The target was the Caulobacter plasmid stabilization protein ParE: MGFRLSRKADEDIIRLYVEGAGQFGEAQAERYYADLRRTLSVLAAYPFAAREHTELRPPVRIHPFRSHIIVYVVDGEDILILRVRHALEDWQRDPR

The starting binder was an antibody Fv: VH: QITLKESGPTLVKPTQTLTLTCTVSGFSLTSSGVHWIRQPPGKALEWLGVILLNGKKYYNAAFMSRLTITKDNSKNQVVLTMNNMDPVDTATYYCARTEGYNLYFDYWGQGTLVTVSS VL: DIQMTQSPSSLSASVGDRVTITCKASQDISTSLAWYQQKPGKAPKLLIYDASTRFTGVPDRFSGSGYGTDFTFTISSLQPEDIATYFCQQYFLKPLTFGQGTKLEIK

Predicted starting complex, target first:
Amino acid sequence: MGFRLSRKADEDIIRLYVEGAGQFGEAQAERYYADLRRTLSVLAAYPFAAREHTELRPPVRIHPFRSHIIVYVVDGEDILILRVRHALEDWQRDPR
Amino acid sequence: QITLKESGPTLVKPTQTLTLTCTVSGFSLTSSGVHWIRQPPGKALEWLGVILLNGKKYYNAAFMSRLTITKDNSKNQVVLTMNNMDPVDTATYYCARTEGYNLYFDYWGQGTLVTVSS
Amino acid sequence: DIQMTQSPSSLSASVGDRVTITCKASQDISTSLAWYQQKPGKAPKLLIYDASTRFTGVPDRFSGSGYGTDFTFTISSLQPEDIATYFCQQYFLKPLTFGQGTKLEIK
């Protein structure tokens, strides 16, 4: 059981890391990234813990992580991370 | 000690532009977001918008057409500009801090009452 | 926009009472909820964030719980200095929205 990142999710995480390193330094960015990966691993172990938001197109699961949200779906035995976006973005319009 | 203080006019006329300045102390605008929130008399607080530590801005869509938030990191100032004021915009205006990228407000200014009347 | 509905709108209680205030979100906000105390003529103070985590320096008589749409704020033993309006705030998505508040008075 694991997680996979979409291309957009991978780009989101890279942007988050680069921005965090620039704002807070590499040590803090590394801790933030490590915490994010632990969270993704927990979601993969308990993929149904977050409720499915059927009001969204497509339906997705949302898990908050600090000021960001992790958008994912269950895909077979794994979860697919669609996005990691800032909560204040217009992510609800286009969750993918 | 972390402080935020709103300053600007307390009375504006309908159709005029409101400009409020939030002066911060005890923290850096490069490490915190500053939001503008207002409270009309006897009503719930309304979030107006934010300028984040990275300079990104987000606005409440209800006010977006007449609202601008800017900052000057070196002056420790965040400025709200709100065009075309109307009596329904009478409220106490607050600036409030979010540490890092948090979205809950750990420190608030004392607020300034802005009355919009002819 | 996510509407935050508090209940009750006001309440009176005696010193030492357990006080419970609820906040209902119009859609699932997970745990992205904060509680504030606002005394008359003063700025709000943060009490609880992430639904249940007390902010630094907040007395342990204040607590919060909930997930999704239904949230509860509790004062385990009311003190005289707790006279205030209490309100919730969601930060799941923009615009950030606030409950209308619960005015708490001492009998």

The site on ParE combined a helical face around Q23, F24 and Y32, strand residues including I62 and P64, and loops carrying R66, S67 and H86 to E89. Binder residues are marked VH or VL, unmarked residues belong to ParE, and numbering is sequential along each chain. All structures and binding outcomes were computed, not measured. Each variant was compared with the template, the best design up to that point.

## Variant 1: VH Y58F and VH Y101V

The verdict on VH Y58F with VH Y101V was reduced predicted binding. The pair removed a hydroxyl from CDR-H2 and an aromatic ring from CDR-H3. Neither the start nor this variant could be placed reliably on ParE, so contacts offered no explanation. The start remained the template.

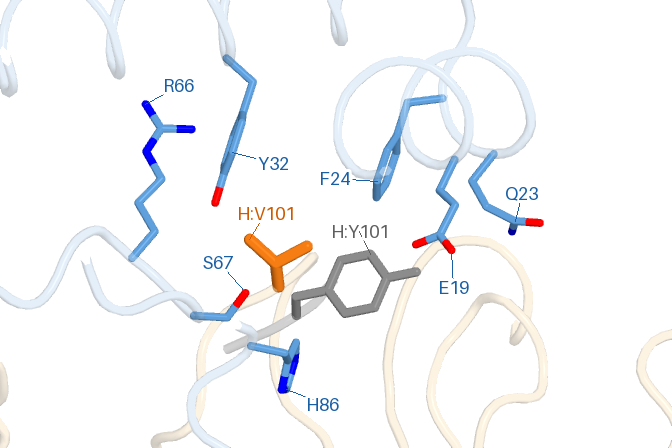
VH Y101V, with the old side chain in gray, the new in orange, and target residues including F24, Y32 and S67 in blue. In every panel, a dashed line is a polar contact in that particular model; only those that persist from model to model count as bonds in the text.

## Variant 2: VL K94G

Next came VL K94G, which helped predicted binding and became the template. The previously uncertain complex now had a defined arrangement, with the CDR-L3 glycine hydrogen-bonded to A87, backbone to backbone. Glycine's small size and flexibility probably let the main chains approach closely.

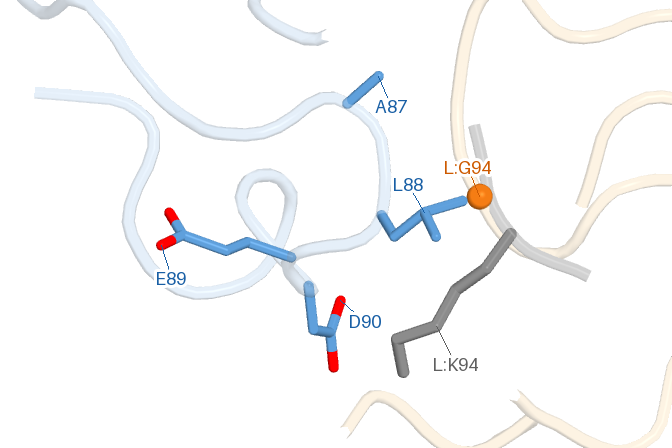
VL K94G beside target A87, L88, E89 and D90.

## Variant 3: VH Y58R

The model suggested that VH Y58R left affinity far lower than before. The tyrosine had rested against H86, L88 and E89, whereas arginine gave no dependable complex. A charged, flexible chain was apparently a poor cover for L88, even with acidic E89 nearby. Tyrosine stayed.

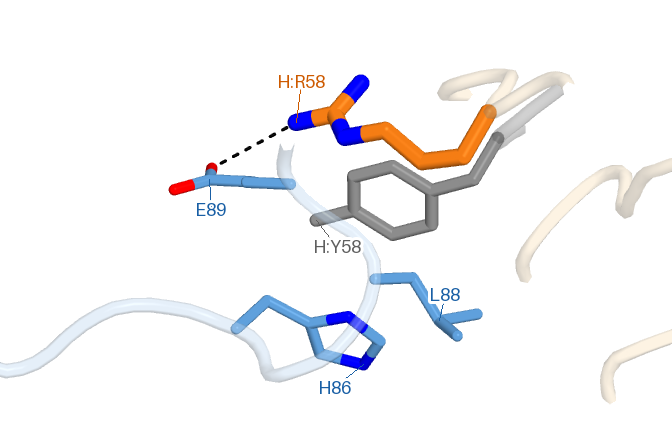
VH Y58R with target H86, L88 and E89.

## Variant 4: VL F92R

VL F92R was tried; modelled binding dropped sharply, and the template stood. The CDR-L3 phenylalanine had lain against H53 and I62, and with arginine the binder's placement became uncertain. Burying a charge against nonpolar I62 was likely costly.

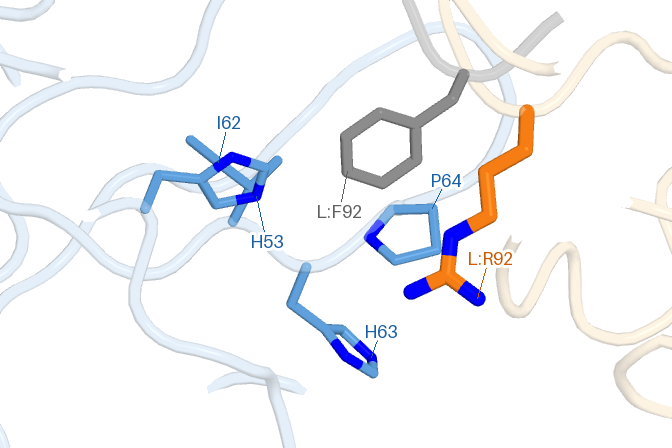
VL F92R near target H53, I62 and P64.

## Variant 5: VH V50A

For VH V50A, the verdict was essentially unchanged predicted binding, and it was not adopted. The CDR-H2 valine had only grazed L88, and alanine made no lasting contact. VL F92 also lost touch with H53, suggesting that neither interaction contributed much.

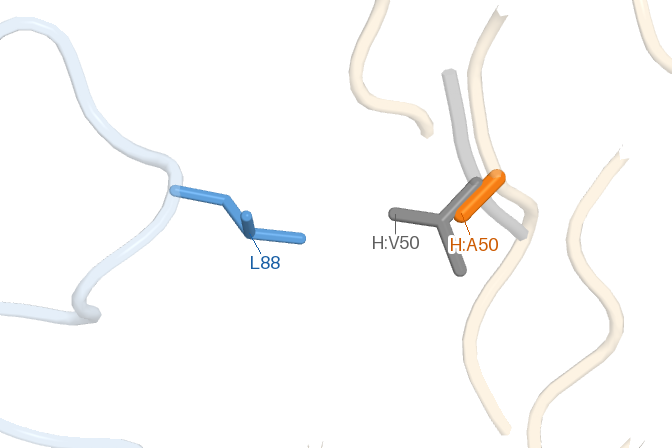
VH V50A beside target L88.

## Variant 6: VH S32F and VH Y58L

Then came VH S32F with VH Y58L, which hardly changed predicted binding and were not kept. VH position 32, in CDR-H1, had no persistent partner before or after. Leucine covered H86, L88 and E89 as tyrosine had, hinting that a nonpolar chain could substitute for the ring. Elsewhere, VH K56 gained a salt bridge with E89, and VH Y101 and VH N102 engaged R66, without net benefit.

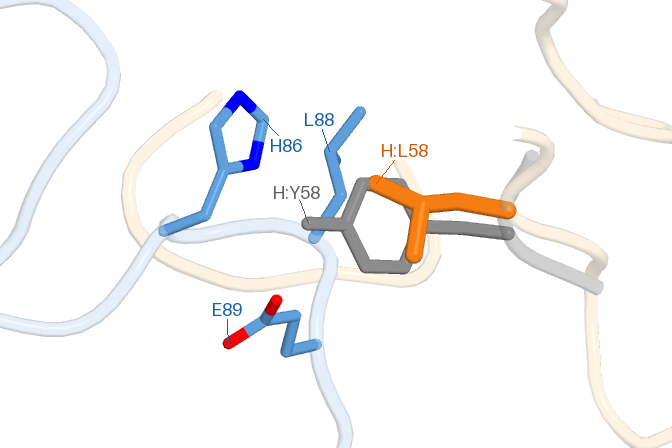
VH Y58L with target H86, L88 and E89.

## Variant 7: VL G94P

According to the model, VL G94P left affinity much lower. Glycine had bonded to the A87 backbone, but proline yielded no reliable arrangement. Proline lacks an amide hydrogen and restricts the main chain, either of which could have spoiled that pairing. Glycine was retained.

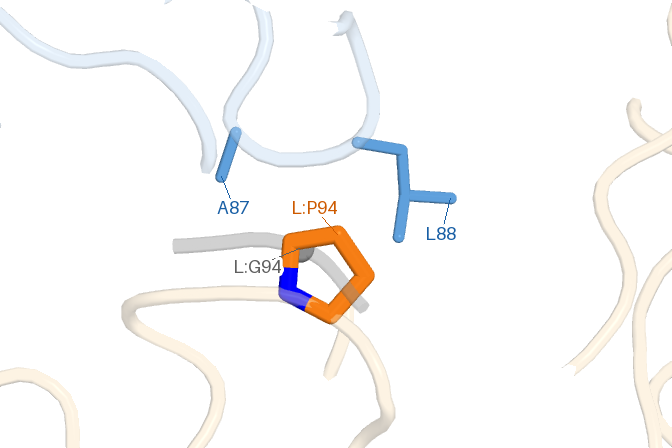
VL G94P beside target A87 and L88.

## Variant 8: VH L53G and VH F105L

VH L53G and VH F105L were tried together; modelled binding rose greatly, and both entered the template. In CDR-H2, leucine had leaned on F24, while glycine instead hydrogen-bonded to Q23 through its backbone. VH N54 settled against Q23, and VH Y101 reached G20 and Q28. Removing bulk may have let the loops sit closer to the helical face. VH position 105, in CDR-H3, made no lasting contact in either form but could have acted indirectly, so the credit belonged to the pair.

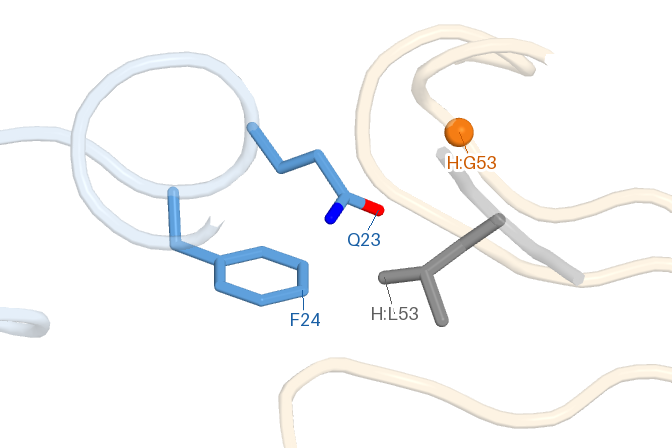
VH L53G with target Q23 and F24.

## Variant 9: VL S32M

The verdict on VL S32M was improved predicted binding, and it was carried forward. The CDR-L1 serine had only brushed P64, whereas methionine lay against both P64 and R66. Its longer, nonpolar chain plausibly covered the proline ring and the arginine's hydrocarbon stem.

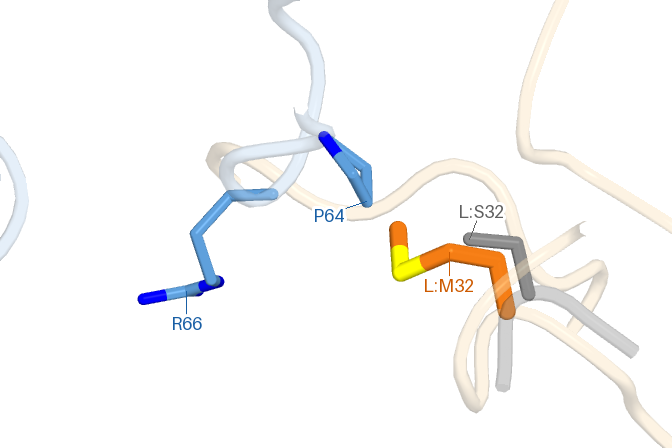
VL S32M with target P64 and R66.

## Variant 10: VH Y101M

Next was VH Y101M, which badly hurt predicted binding and was dropped. Tyrosine had spanned G20, F24, Q28, Y32 and R66. Methionine kept only F24 and Y32, along with the backbone bond to S67. The hydrogen bonds from VH G53 and VH N54 to Q23, and from VH N102 to R66, disappeared, although VH T30 gained one to Q23. The broad ring seemed to help seat neighbouring residues too.

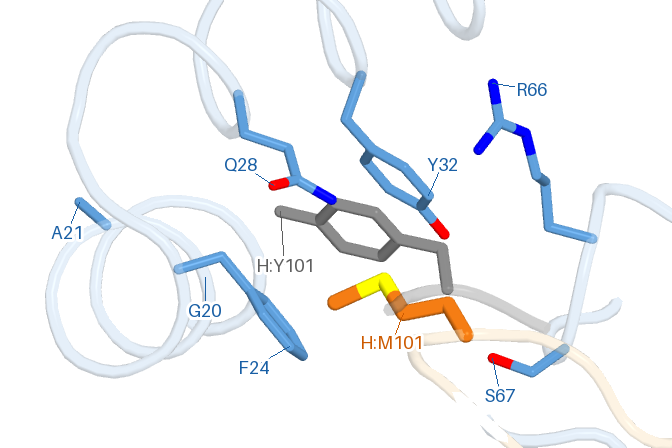
VH Y101M among target G20, F24, Q28, Y32, R66 and S67.

## Variant 11: VH Y101R

The model suggested that VH Y101R left affinity lower than before, so tyrosine stayed. Arginine preserved the contacts with F24, Y32 and S67, reached L16 and H68, and hydrogen-bonded to the L16 backbone. However, it gave up G20, Q28 and R66, and the CDR-H2 backbone bonds to Q23 were lost. Its new contacts perhaps compensated in part for the missing ring.

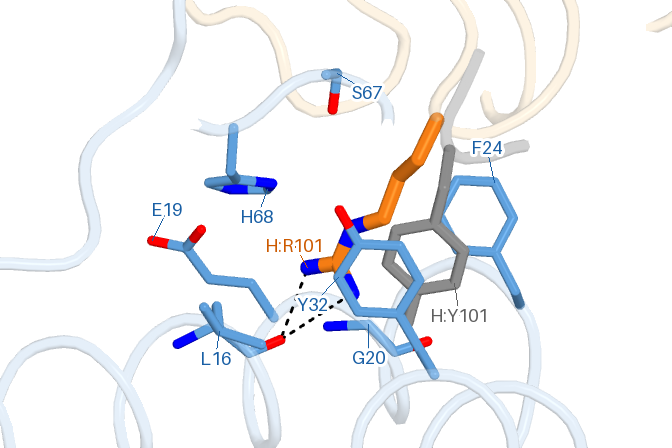
VH Y101R among target L16, F24, Y32, S67 and H68.

## Variant 12: VH L52I and VH N54Y

VH L52I was tried with VH N54Y; computed binding fell, and neither was kept. Isoleucine, like leucine, only skimmed the target. Tyrosine lay against G22 and Q23 but lacked asparagine's backbone bond to Q23, and VH G53 lost its bond too. Either added branching or added bulk could have shifted CDR-H2.

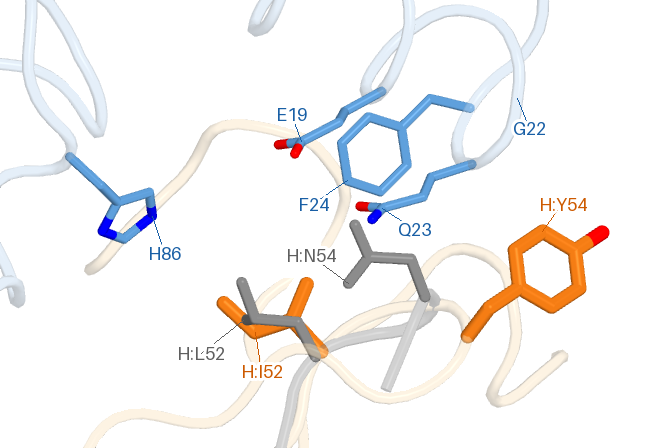
VH N54Y and VH L52I near target G22, Q23, F24 and H86.

## Variant 13: VH G53W

On VH G53W, the verdict was greatly reduced predicted binding, leaving the template unchanged. Tryptophan touched E19, Q23 and F24 but forfeited glycine's backbone bond to Q23. VH N54 came away from Q23, and VH Y101 from G20. As with the original leucine, bulk here appeared to obstruct a close fit.

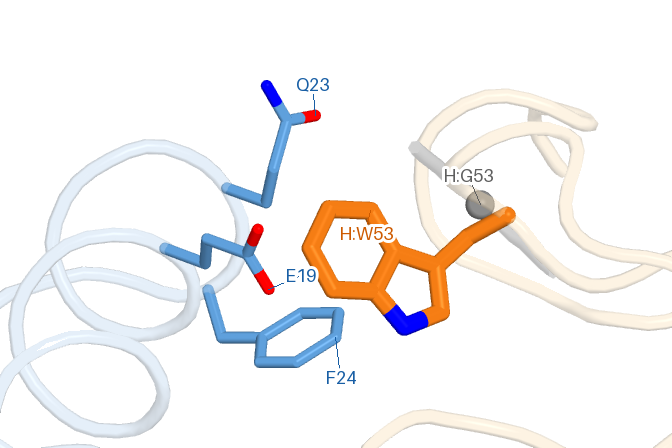
VH G53W with target E19, Q23 and F24.

## Variant 14: VH Y101T

Then came VH Y101T, which severely weakened predicted binding and was set aside. Of tyrosine's contacts, threonine retained only Y32 and the S67 backbone bond. VH G53 and VH N54 again released Q23, while VH T30 bonded to it. Threonine was presumably too short to bridge the helical face and R66.

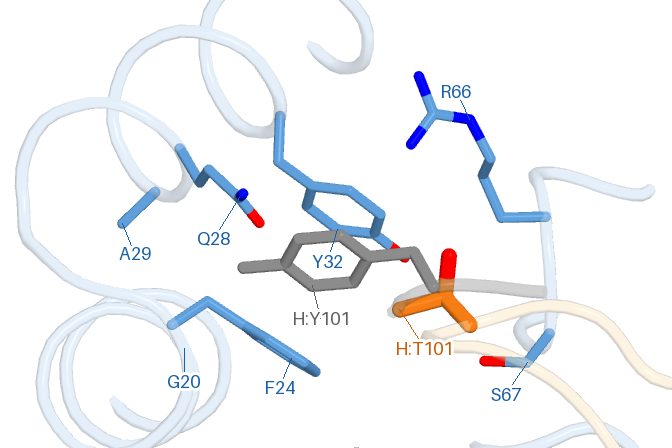
VH Y101T among target F24, Q28, Y32, R66 and S67.

## Variant 15: VH S31T and VH L103F

In the model, VH S31T with VH L103F left affinity far below the template's, and both were discarded. The CDR-H1 serine had lightly touched Q23 and F24, while the CDR-H3 leucine had nestled against S67 and L88. The variant could not be positioned reliably. Crowding by phenylalanine was possible, but the replacements' effects could not be separated.

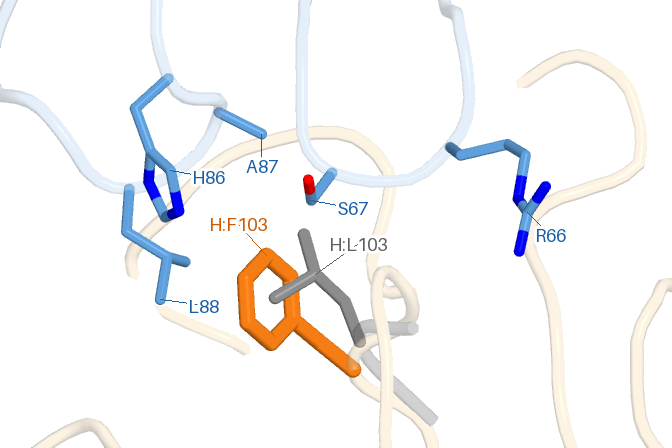
VH L103F near target S67, H86 and L88.

## Variant 16: VH L103Y

VH L103Y was tried; modelled binding dropped steeply, and leucine stayed. Tyrosine still met S67 and L88, and added packing and a hydrogen bond with H86. Yet VH G53 and VH N54 lost their hold on Q23, suggesting that accommodating the ring displaced the binder elsewhere.

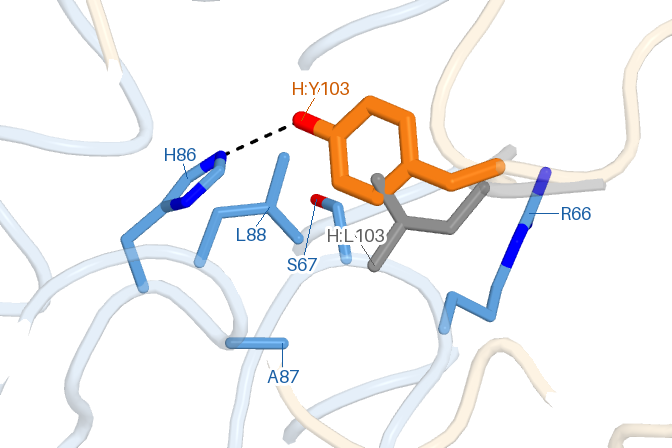
VH L103Y near target S67, H86 and L88.

## The resulting design

The best design carried VL K94G, VH L53G, VH F105L and VL S32M. It had a confidently modelled interface and far better predicted binding than the start.

Its sequence was: VH: QITLKESGPTLVKPTQTLTLTCTVSGFSLTSSGVHWIRQPPGKALEWLGVILGNGKKYYNAAFMSRLTITKDNSKNQVVLTMNNMDPVDTATYYCARTEGYNLYLDYWGQGTLVTVSS VL: DIQMTQSPSSLSASVGDRVTITCKASQDISTMLAWYQQKPGKAPKLLIYDASTRFTGVPDRFSGSGYGTDFTFTISSLQPEDIATYFCQQYFLGPLTFGQGTKLEIK

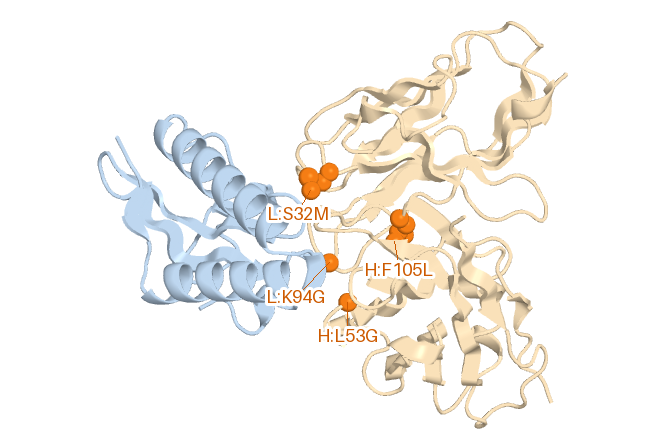
The whole final complex, with ParE pale blue, the binder pale orange, and side chains differing from the start as orange spheres.

The predictions favored glycine where the binder's backbone met ParE: at VL 94 against A87, and at VH 53, alongside VH N54, against Q23. They favored tyrosine at VH 101, bridging the helical face and the loop carrying R66 and S67. Elsewhere they favored largely nonpolar side chains of fitting size, with VL M32 and VL F92 around P64, and VH L103 and VH Y58 (or possibly leucine there) around L88.

They disfavored arginine at VH 58 or VL 92, lysine or proline at VL 94, bulk at VH 53, aromatic rings at VH 103, and every replacement tried for VH Y101. New local contacts did not improve predicted binding in any variant that lost the CDR-H2 backbone bonds to Q23.